# A minibinder against phosphopantetheine adenylyltransferase from Spirochaetales

Target sequence: MNKRYAMFPGTFDPPTLGHVDIIKRSAEMYEKVYVVVADNINKKTMFSAQERLEMIEEIFKDSTNIKVCIWDGLVVDFAKANDIGVIVRGVRALNDFSYEFELASLYKQMCPGIEVVLLPTSLKFALLRSSGIREMVAFGADISKLVPELVVQRVNAKIKC

Starting binder, 63 residues: MWFGIKEEGDIFSVVISNDPEMISEIAPGPVLYMMEVSTEEDPEKFLRTLEKELRKFRRRLAQ

Predicted starting complex, target first:
């Protein structure tokens, strides 16, 4: 497993400035970063997996070491298939670390060669969640300070349909 | 299983590995704290230790 390759899995529905922060920092730390959009057909989402992939690709279009993928299987299976030695997880609050520790234990039980890195978001984004963004959109609240401008545009286009 | 707290400027990362030497190699910055933790018996020990070390880190930044 290549320890210079990392993946950052998530739903990204929609992508937030918290996600962008973690992706940027990961791209500075590793030779290659896979941003992996989870595709769970049993979960209702605001955007399709393809729409979420396209938003992230546009946000990072000038990057040379970020690859965006859709994956509908286990995170560790994606890592094995792509020779990825590091799973990056973003954490927003101290309570998240307990969950992430348990998840990391599961990943290492399934794939002992995998390493897990937890990156706390900047304090500015500590309470930012995609579910909170979706709720704000449902009530017509302004999200322009919480997501990239592209995401504002895509949300506005989505709600006009 | 091992965890390490790494410093990068005024922020930190947490590395979780079966190999303690990977703590120094996987993320940039010096190792602030490193510890072996059993994943089956004491996830609360991990959380308590992390909270303790984060308080130390925050105090240092405030000075």
């Amino acid at each position: 497993m290549n320890k210079r390759y990392a993946m950052f899995p998530g739903t990204f529905d929609p992508p937030t400035l918290g996600h962008v922060d973690i992706i940027k920092r990961s791209a500075e730390m590793y030779e290659k970063v896979y941003v992996v959009v989870a595709d769970n057909i049993n979960k209702k989402t605001m955007f399709s997996a393809q729409e979420r992939l396209e938003m992230i690709e546009e946000i990072f279009k000038d990057s040379t070491n970020i690859k965006v993928c859709i994956w509908d299987g286990l995170v560790v299976d994606f890592a094995k298939a792509n020779d990825i030695g590091v799973i990056v997880r973003g954490v927003r609050a101290l309570n998240d670390f307990s969950y992430e520790f348990e998840l990391a234990s599961l990943y290492k039980q399934m794939c002992p060669g995998i390493e897990v890195v937890l990156l706390p978001t900047s304090l500015k984004f500590a309470l930012l969640r995609s579910s909170g963004i979706r709720e704000m959109v449902a009530f017509g609240a302004d999200i322009s300070k919480l997501v990239p401008e592209l995401v504002v545009q895509r949300v506005n286009a989505k709600i006009k349909c | 299983m091992w965890f390490g707290i790494k410093e990068e400027g005024d922020i930190f990362s947490v590395v979780i590995s079966n190999d303690p030497e990977m703590i120094s190699e996987i993320a940039p910055g010096p190792v602030l704290y490193m510890m072996e933790v059993s994943t089956e018996e004491d996830p609360e020990k991990f959380l308590r230790t992390l909270e303790k070390e984060l308080r130390k880190f925050r105090r240092r930044l405030a000075q």

The site combined an exposed target strand, running from Glu115 to Pro120, with a helical face carrying Leu94, Phe97, Phe101 and Lys108. The binder's second strand paired with the target strand through backbone hydrogen bonds, from binder Val14 to target Leu118 and from binder Ile16 to target Val116. The binder's second helix covered the hydrophobic part of the helical face, while its Ile11 and Pro28 reached target Arg25 and Met29 on another helix.

All structures and binding outcomes here came from computation, and none was measured in the lab.

## Lys108 and the helical face

Once the change of binder Asn18 to Arg was introduced, the design was predicted to bind more weakly than the starting binder. Asn18, in the loop after the second strand, had rested against target Lys108. With arginine, the complex could not be modelled with confidence. Repulsion between two positive side chains was a plausible cause, though no reliable structure supported it.

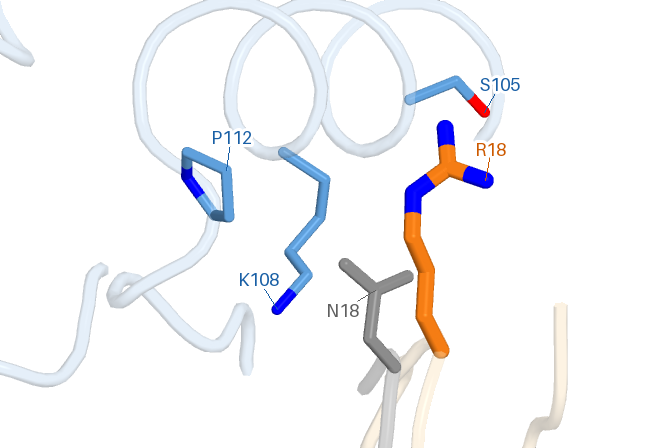
Binder Asn18 to Arg near target Ser105, Lys108 and Pro112, with the old side chain in gray, the new one in orange and target residues in blue. Each close-up shows one of several predicted models, with close polar atoms joined by dashes; the text follows the consensus of the predictions, so the two can differ.

With Phe46 to Ile and Leu54 to Ile together in the binder's second helix, binding was expected to decrease relative to the starting design. Phe46 had lain against target Phe97 and Phe101, while Leu54 only grazed Leu94. The resulting pose was too uncertain to interpret. Losing an aromatic ring or adding two beta-branched residues to a helix could each have hurt.

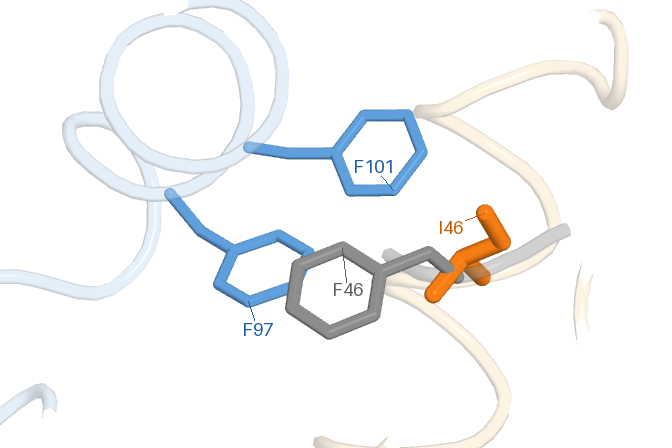
Binder Phe46 to Ile, with target Phe97 and Phe101.

The predicted affinity of the Pro43 to Leu design came out far ahead of the starting binder's. Proline, in the binder's second helix, had made no consistent contact, whereas leucine reached target Phe101. Binder Phe3 also met Phe101 and Ile11 met target Met29, while binder Phe12 left Phe97 and Val37 left Phe101. Binder Asp10 moved near the like-charged target Glu28. Such scattered shifts suggested that replacing the rigid proline let the binder settle differently, beyond any one new contact. This design became the current lead.

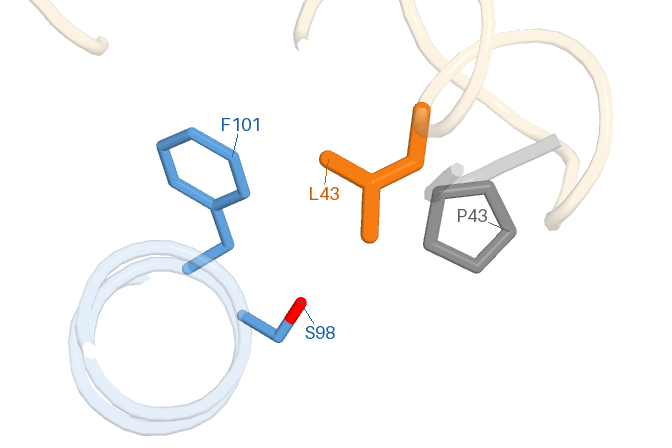
Binder Pro43 to Leu beside target Ser98 and Phe101, with the old binder laid onto the new pose.

## The paired strand and its neighbours

Binder Ser13 to Phe, set against the current lead, gave far weaker predicted binding. The serine, on the second strand, had only brushed target Val117, Leu118 and Leu119. Phenylalanine pressed against Met29, Val117 and Leu119, while binder Ile26 shifted from Val117 to Val86. The ring offered more hydrophobic contact, but may have been too bulky for the paired strands to sit comfortably.

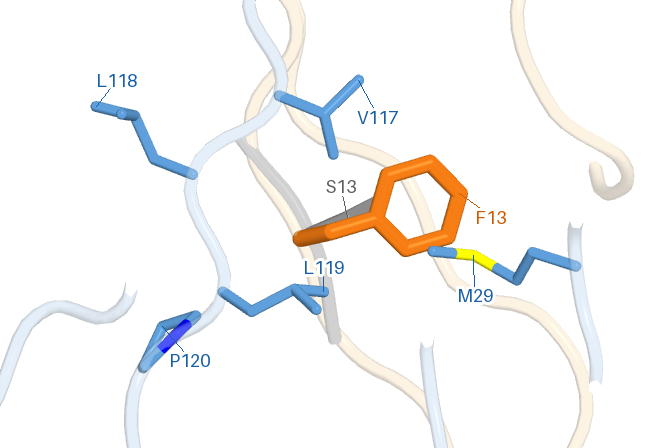
Binder Ser13 to Phe among target Met29, Val117, Leu118, Leu119 and Pro120.

When Phe12 to Val and Ser17 to Tyr were introduced together, the binder became far weaker in the prediction. Valine lost the phenylalanine's packing against target Pro120, and tyrosine lost the serine's hydrogen bond to target Glu115. Binder Met22 also came away from Glu115. Both ends of the binder's second strand had given up a contact, so neither change could be blamed alone.

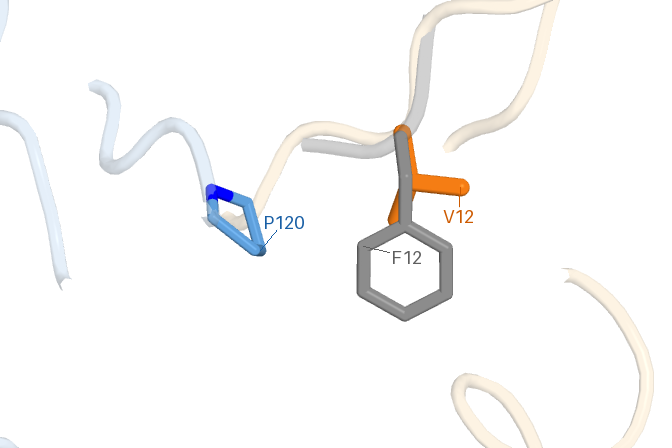
Binder Phe12 to Val, with target Pro120.

For the design combining Met1 to Gln with Phe12 to Lys, binding was expected to fall far below that of the current lead. Binder Met1 had lain against target Ser105 and Lys108. Glutamine kept the Ser105 contact and added a hydrogen bond there, but lost Lys108. The new lysine only skimmed target Pro120. Both designs that removed Phe12 had thus fared badly, which suggested that its ring mattered, although each carried a second change.

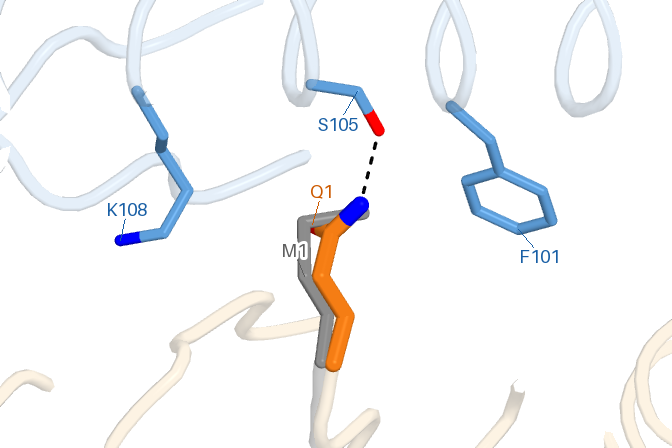
Binder Met1 to Gln, with target Phe101, Ser105 and Lys108.

The computed affinity of the Glu8 to Trp design came out ahead of the current lead's. Glu8, on the binder's first strand, had no lasting contact with the target. Tryptophan lay against target Glu28, and binder Ile11 joined it there. Covering the glutamate's aliphatic stretch while removing a nearby negative charge may have helped. This design became the current lead, carrying Trp8 and Leu43.

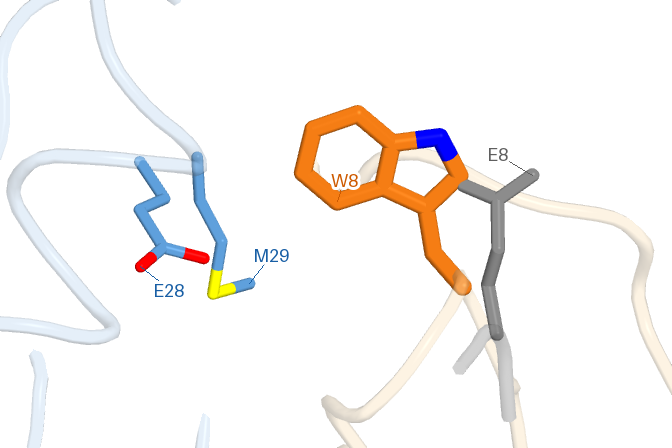
Binder Glu8 to Trp beside target Glu28 and Met29.

Changing binder Val14 to Leu produced a design predicted to bind far more weakly than the current lead. Leucine kept the valine's backbone hydrogen bonding to target Leu118 and its packing against Phe97 and Leu118, and even added Pro120. The contacts therefore did not explain the loss. Valine's compact shape and stronger preference for strands may have suited this position better.

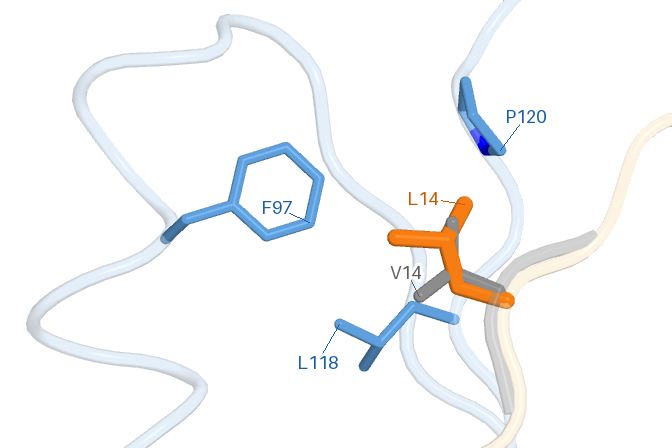
Binder Val14 to Leu, with target Phe97, Leu118 and Pro120.

## Around Lys108 and Glu115

Once Asn18 to Asp was introduced, the binder was modelled as neither tighter nor weaker. Aspartate rested against target Lys108 much as asparagine had, without forming a salt bridge. An opposite charge in this loop brought no evident benefit, and the current lead kept Asn18.

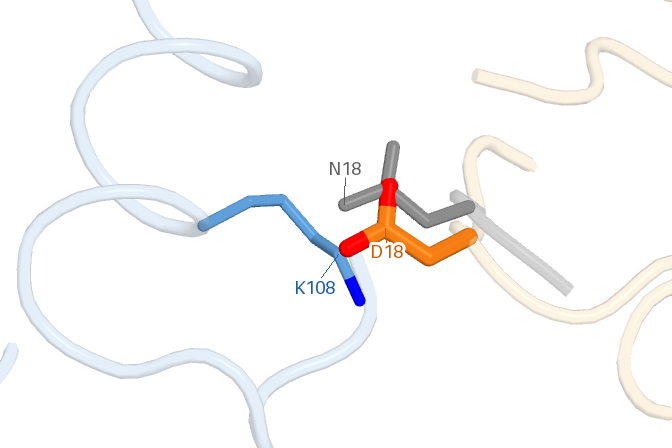
Binder Asn18 to Asp, with target Lys108.

With Asn18 to Gln and Ile26 to Leu, binding was expected to decrease relative to the current lead. Glutamine still touched target Lys108. Leucine, in the binder's first helix, preserved the contacts with target Lys3 and Glu115 and the backbone hydrogen bond to Tyr30, but lost Val117. That missing hydrophobic contact was a possible cause, though the longer side chain at position 18 could also have contributed.

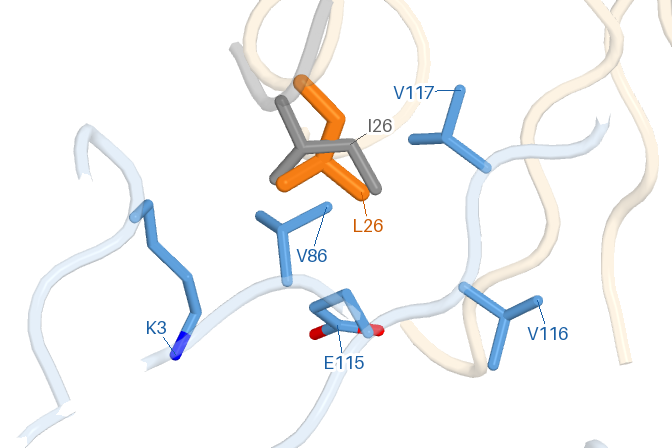
Binder Ile26 to Leu, with target Lys3, Val86, Glu115, Val116 and Val117.

The predicted affinity of the Ser17 to Asp design came out far behind the current lead's. Serine had hydrogen-bonded to target Glu115. Aspartate formed a salt bridge with target Lys108, but also put a negative charge beside Glu115, and binder Met22 lost its contact with that glutamate. The salt bridge apparently could not make up for this. Together with the earlier tyrosine design, the result pointed to a need for a small, neutral hydrogen-bond donor.

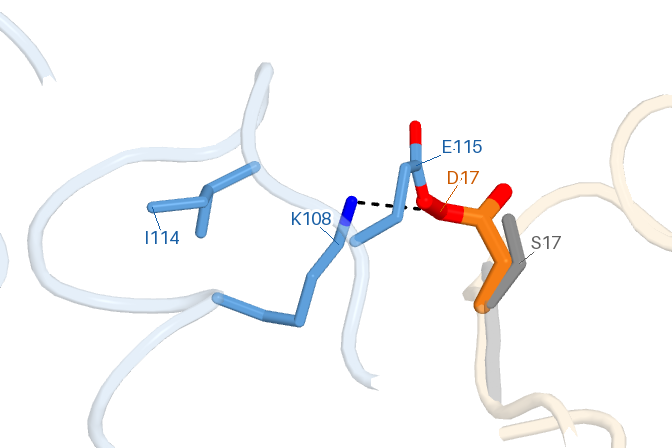
Binder Ser17 to Asp, with target Lys108, Ile114 and Glu115.

## The centre of the strand and the flanking contacts

Binder Trp8 to Glu with Leu43 to Ala, compared with the current lead, gave about the same predicted binding. Restoring glutamate removed the contact with target Glu28, and binder Ile11 drew away from Arg25 and Glu28. Leu43 had by then been resting on target Ser98, whereas alanine only grazed Phe101. These losses did not account for the level outcome, which cautioned against treating either large side chain as essential. The current lead kept Trp8 and Leu43.

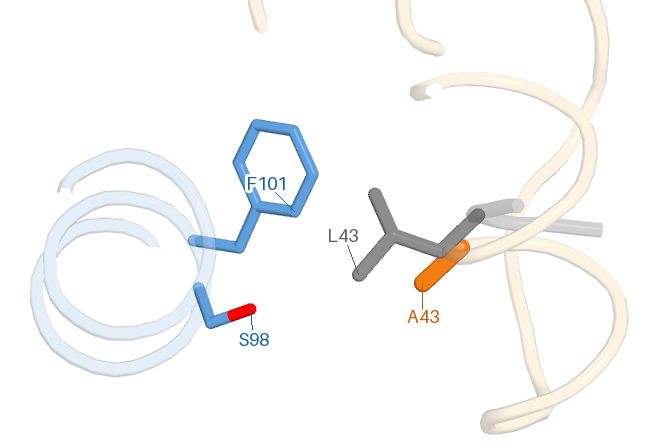
Binder Leu43 to Ala, with target Ser98 and Phe101.

Once Val15 to Pro and Lys56 to Glu were introduced, the binder became tighter in the prediction. Proline, like valine, made only slight contact with target Val116 and Val117, and position 56 in the binder's second helix had no stable contact before or after. Binder Val37 regained target Phe101. The gain might have reflected a more constrained strand or a shift in overall charge, but the two changes were not separated. Both were carried forward in the current lead.

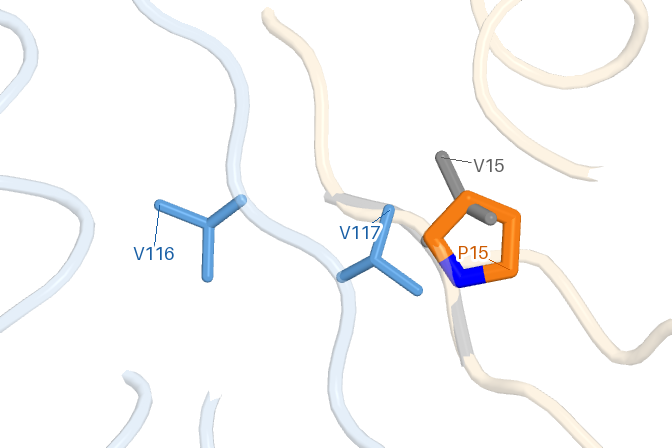
Binder Val15 to Pro, opposite target Val116 and Val117.

For the Pro15 to Phe design, binding was expected to drop far below that of the current lead. Despite its size, phenylalanine made no firmer contact with target Val116 or Val117. Binder Val14 gained target Phe97, and Ile16 and Leu43 gained Phe101, but Met1 lost Phe101 and Ala104, and Met22 lost Glu115. Position 15 appeared to influence how the rest of the binder sat.

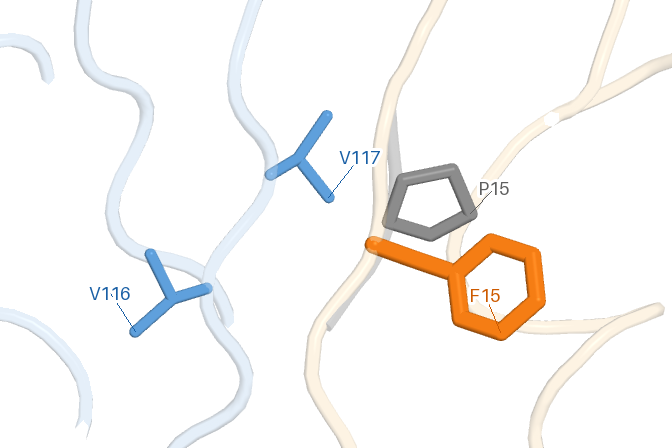
Binder Pro15 to Phe, opposite target Val116 and Val117.

The computed affinity of the design with Asp10 to Asn and Met22 to Leu came out even with the current lead's. In the binder's loop, asparagine removed the like-charge approach to target Glu28, but the backbone hydrogen bond to Arg25 also disappeared. The two effects may have cancelled. Leucine lay against target Glu115 as methionine had. Neither change was retained.

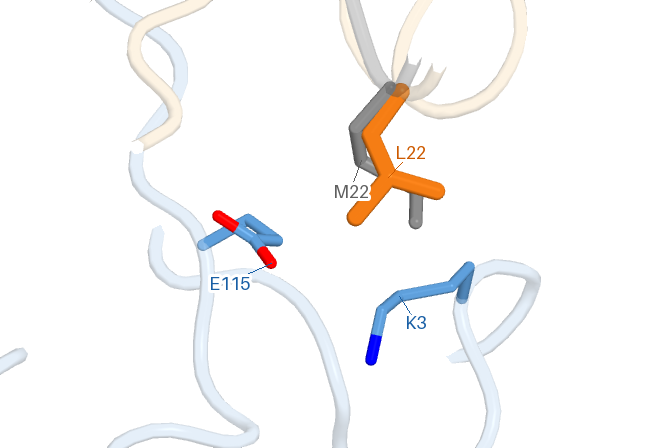
Binder Met22 to Leu, with target Lys3 and Glu115.

Binder Phe3 to Val and the current lead were predicted to bind about equally. The smaller residue on the first strand still reached target Phe101, while binder Ile16 gained Phe101 and Phe46 gained Phe97. Neighbouring hydrophobic side chains seemed able to share the job of covering these rings. The current lead kept Phe3.

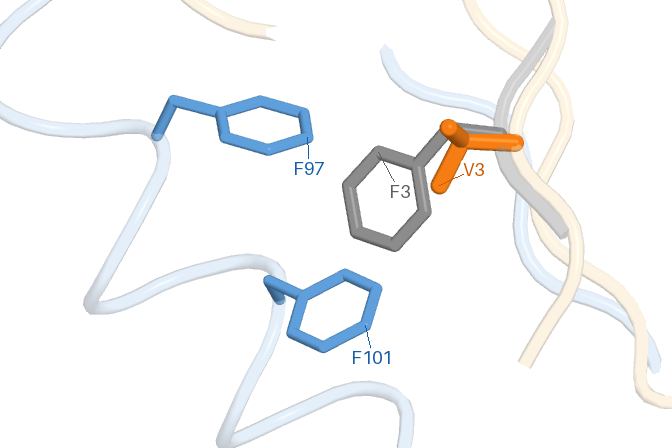
Binder Phe3 to Val, with target Phe97 and Phe101.

Once Leu43 to Lys was introduced, modelled binding stayed about level with the current lead. Leucine had contacted target Phe97 and Ser98, and lysine lay against Phe97 and Phe101, as its long aliphatic stem allows. With both lysine and, in a paired change, alanine tolerated, the earlier gain here probably owed more to removing proline than to leucine itself. Leu43 stayed.

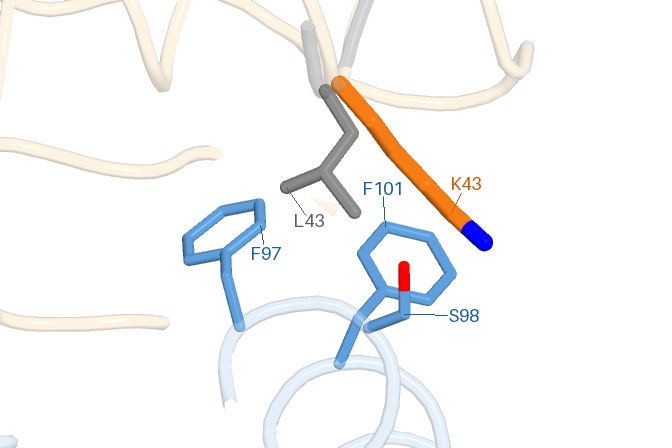
Binder Leu43 to Lys, with target Phe97, Ser98 and Phe101.

With binder Pro15 to Asn, binding was expected to decrease sharply relative to the current lead. Asparagine also only brushed target Val116 and Val117. Binder Val14 gained Phe97 and Leu43 moved from Ser98 to Phe101, while Met1 lost Ala104 and Ile26 lost Lys3. Direct contacts did not distinguish the four residues tried at position 15. Valine and proline, both compact and nonpolar with restricted backbones, may have held the strand in a more suitable shape.

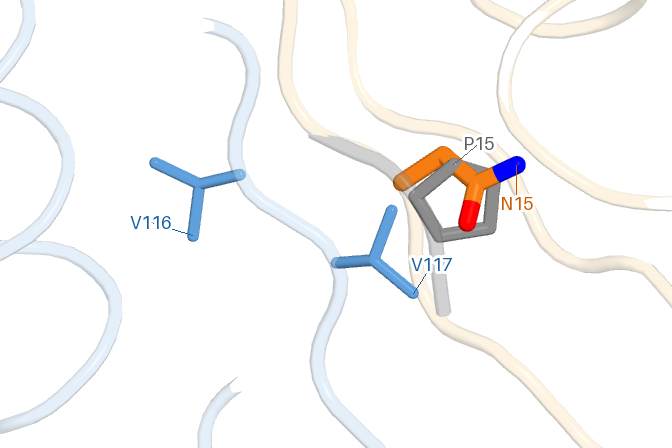
Binder Pro15 to Asn, opposite target Val116 and Val117.

## The whole interface

The best design overall carried Glu8 to Trp, Val15 to Pro, Pro43 to Leu and Lys56 to Glu. It was predicted to bind far better than the starting binder, with a confidently modelled interface.

Final sequence: MWFGIKEWGDIFSVPISNDPEMISEIAPGPVLYMMEVSTEEDLEKFLRTLEKELREFRRRLAQ

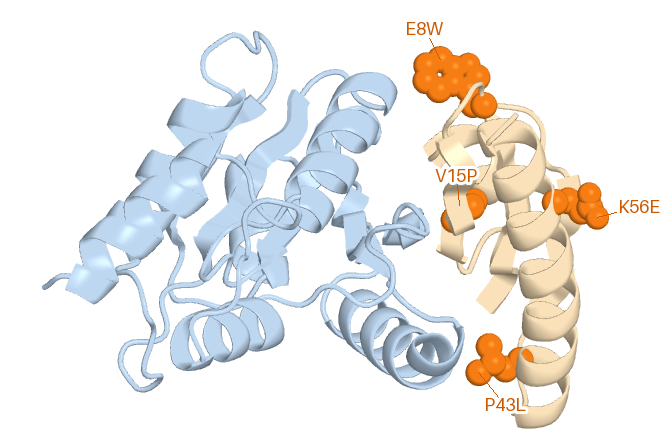
The final complex, with the target in pale blue, the binder in pale orange and the side chains that differ from the start as orange spheres.

The predictions favored a binder strand that paired with target Val116 and Leu118 through positions 16 and 14, with closely fitted side chains along it. That meant valine rather than leucine at 14, a small residue at 13, proline or valine at 15, and serine at 17 to hydrogen-bond with target Glu115. Phe12 against target Pro120 and Ile26 against Val117 also looked worth keeping, although both were changed only in combination.

On the helical face, the predictions favored nonpolar cover for target Leu94, Phe97 and Phe101, supplied by binder Met1, Phe3, Val37, Leu43, Leu47 and Leu50. Position 3 accepted a smaller hydrophobic residue, and position 43 accepted each replacement for proline that was tried. Tryptophan at 8, against target Glu28, gave a predicted gain but did not appear indispensable.

The predictions argued against bulky rings at binder positions 13 and 15, asparagine at 15, a negative charge at 17 beside target Glu115, and arginine at 18 beside target Lys108. Along the paired strand, they favored preserving the fit over adding contacts.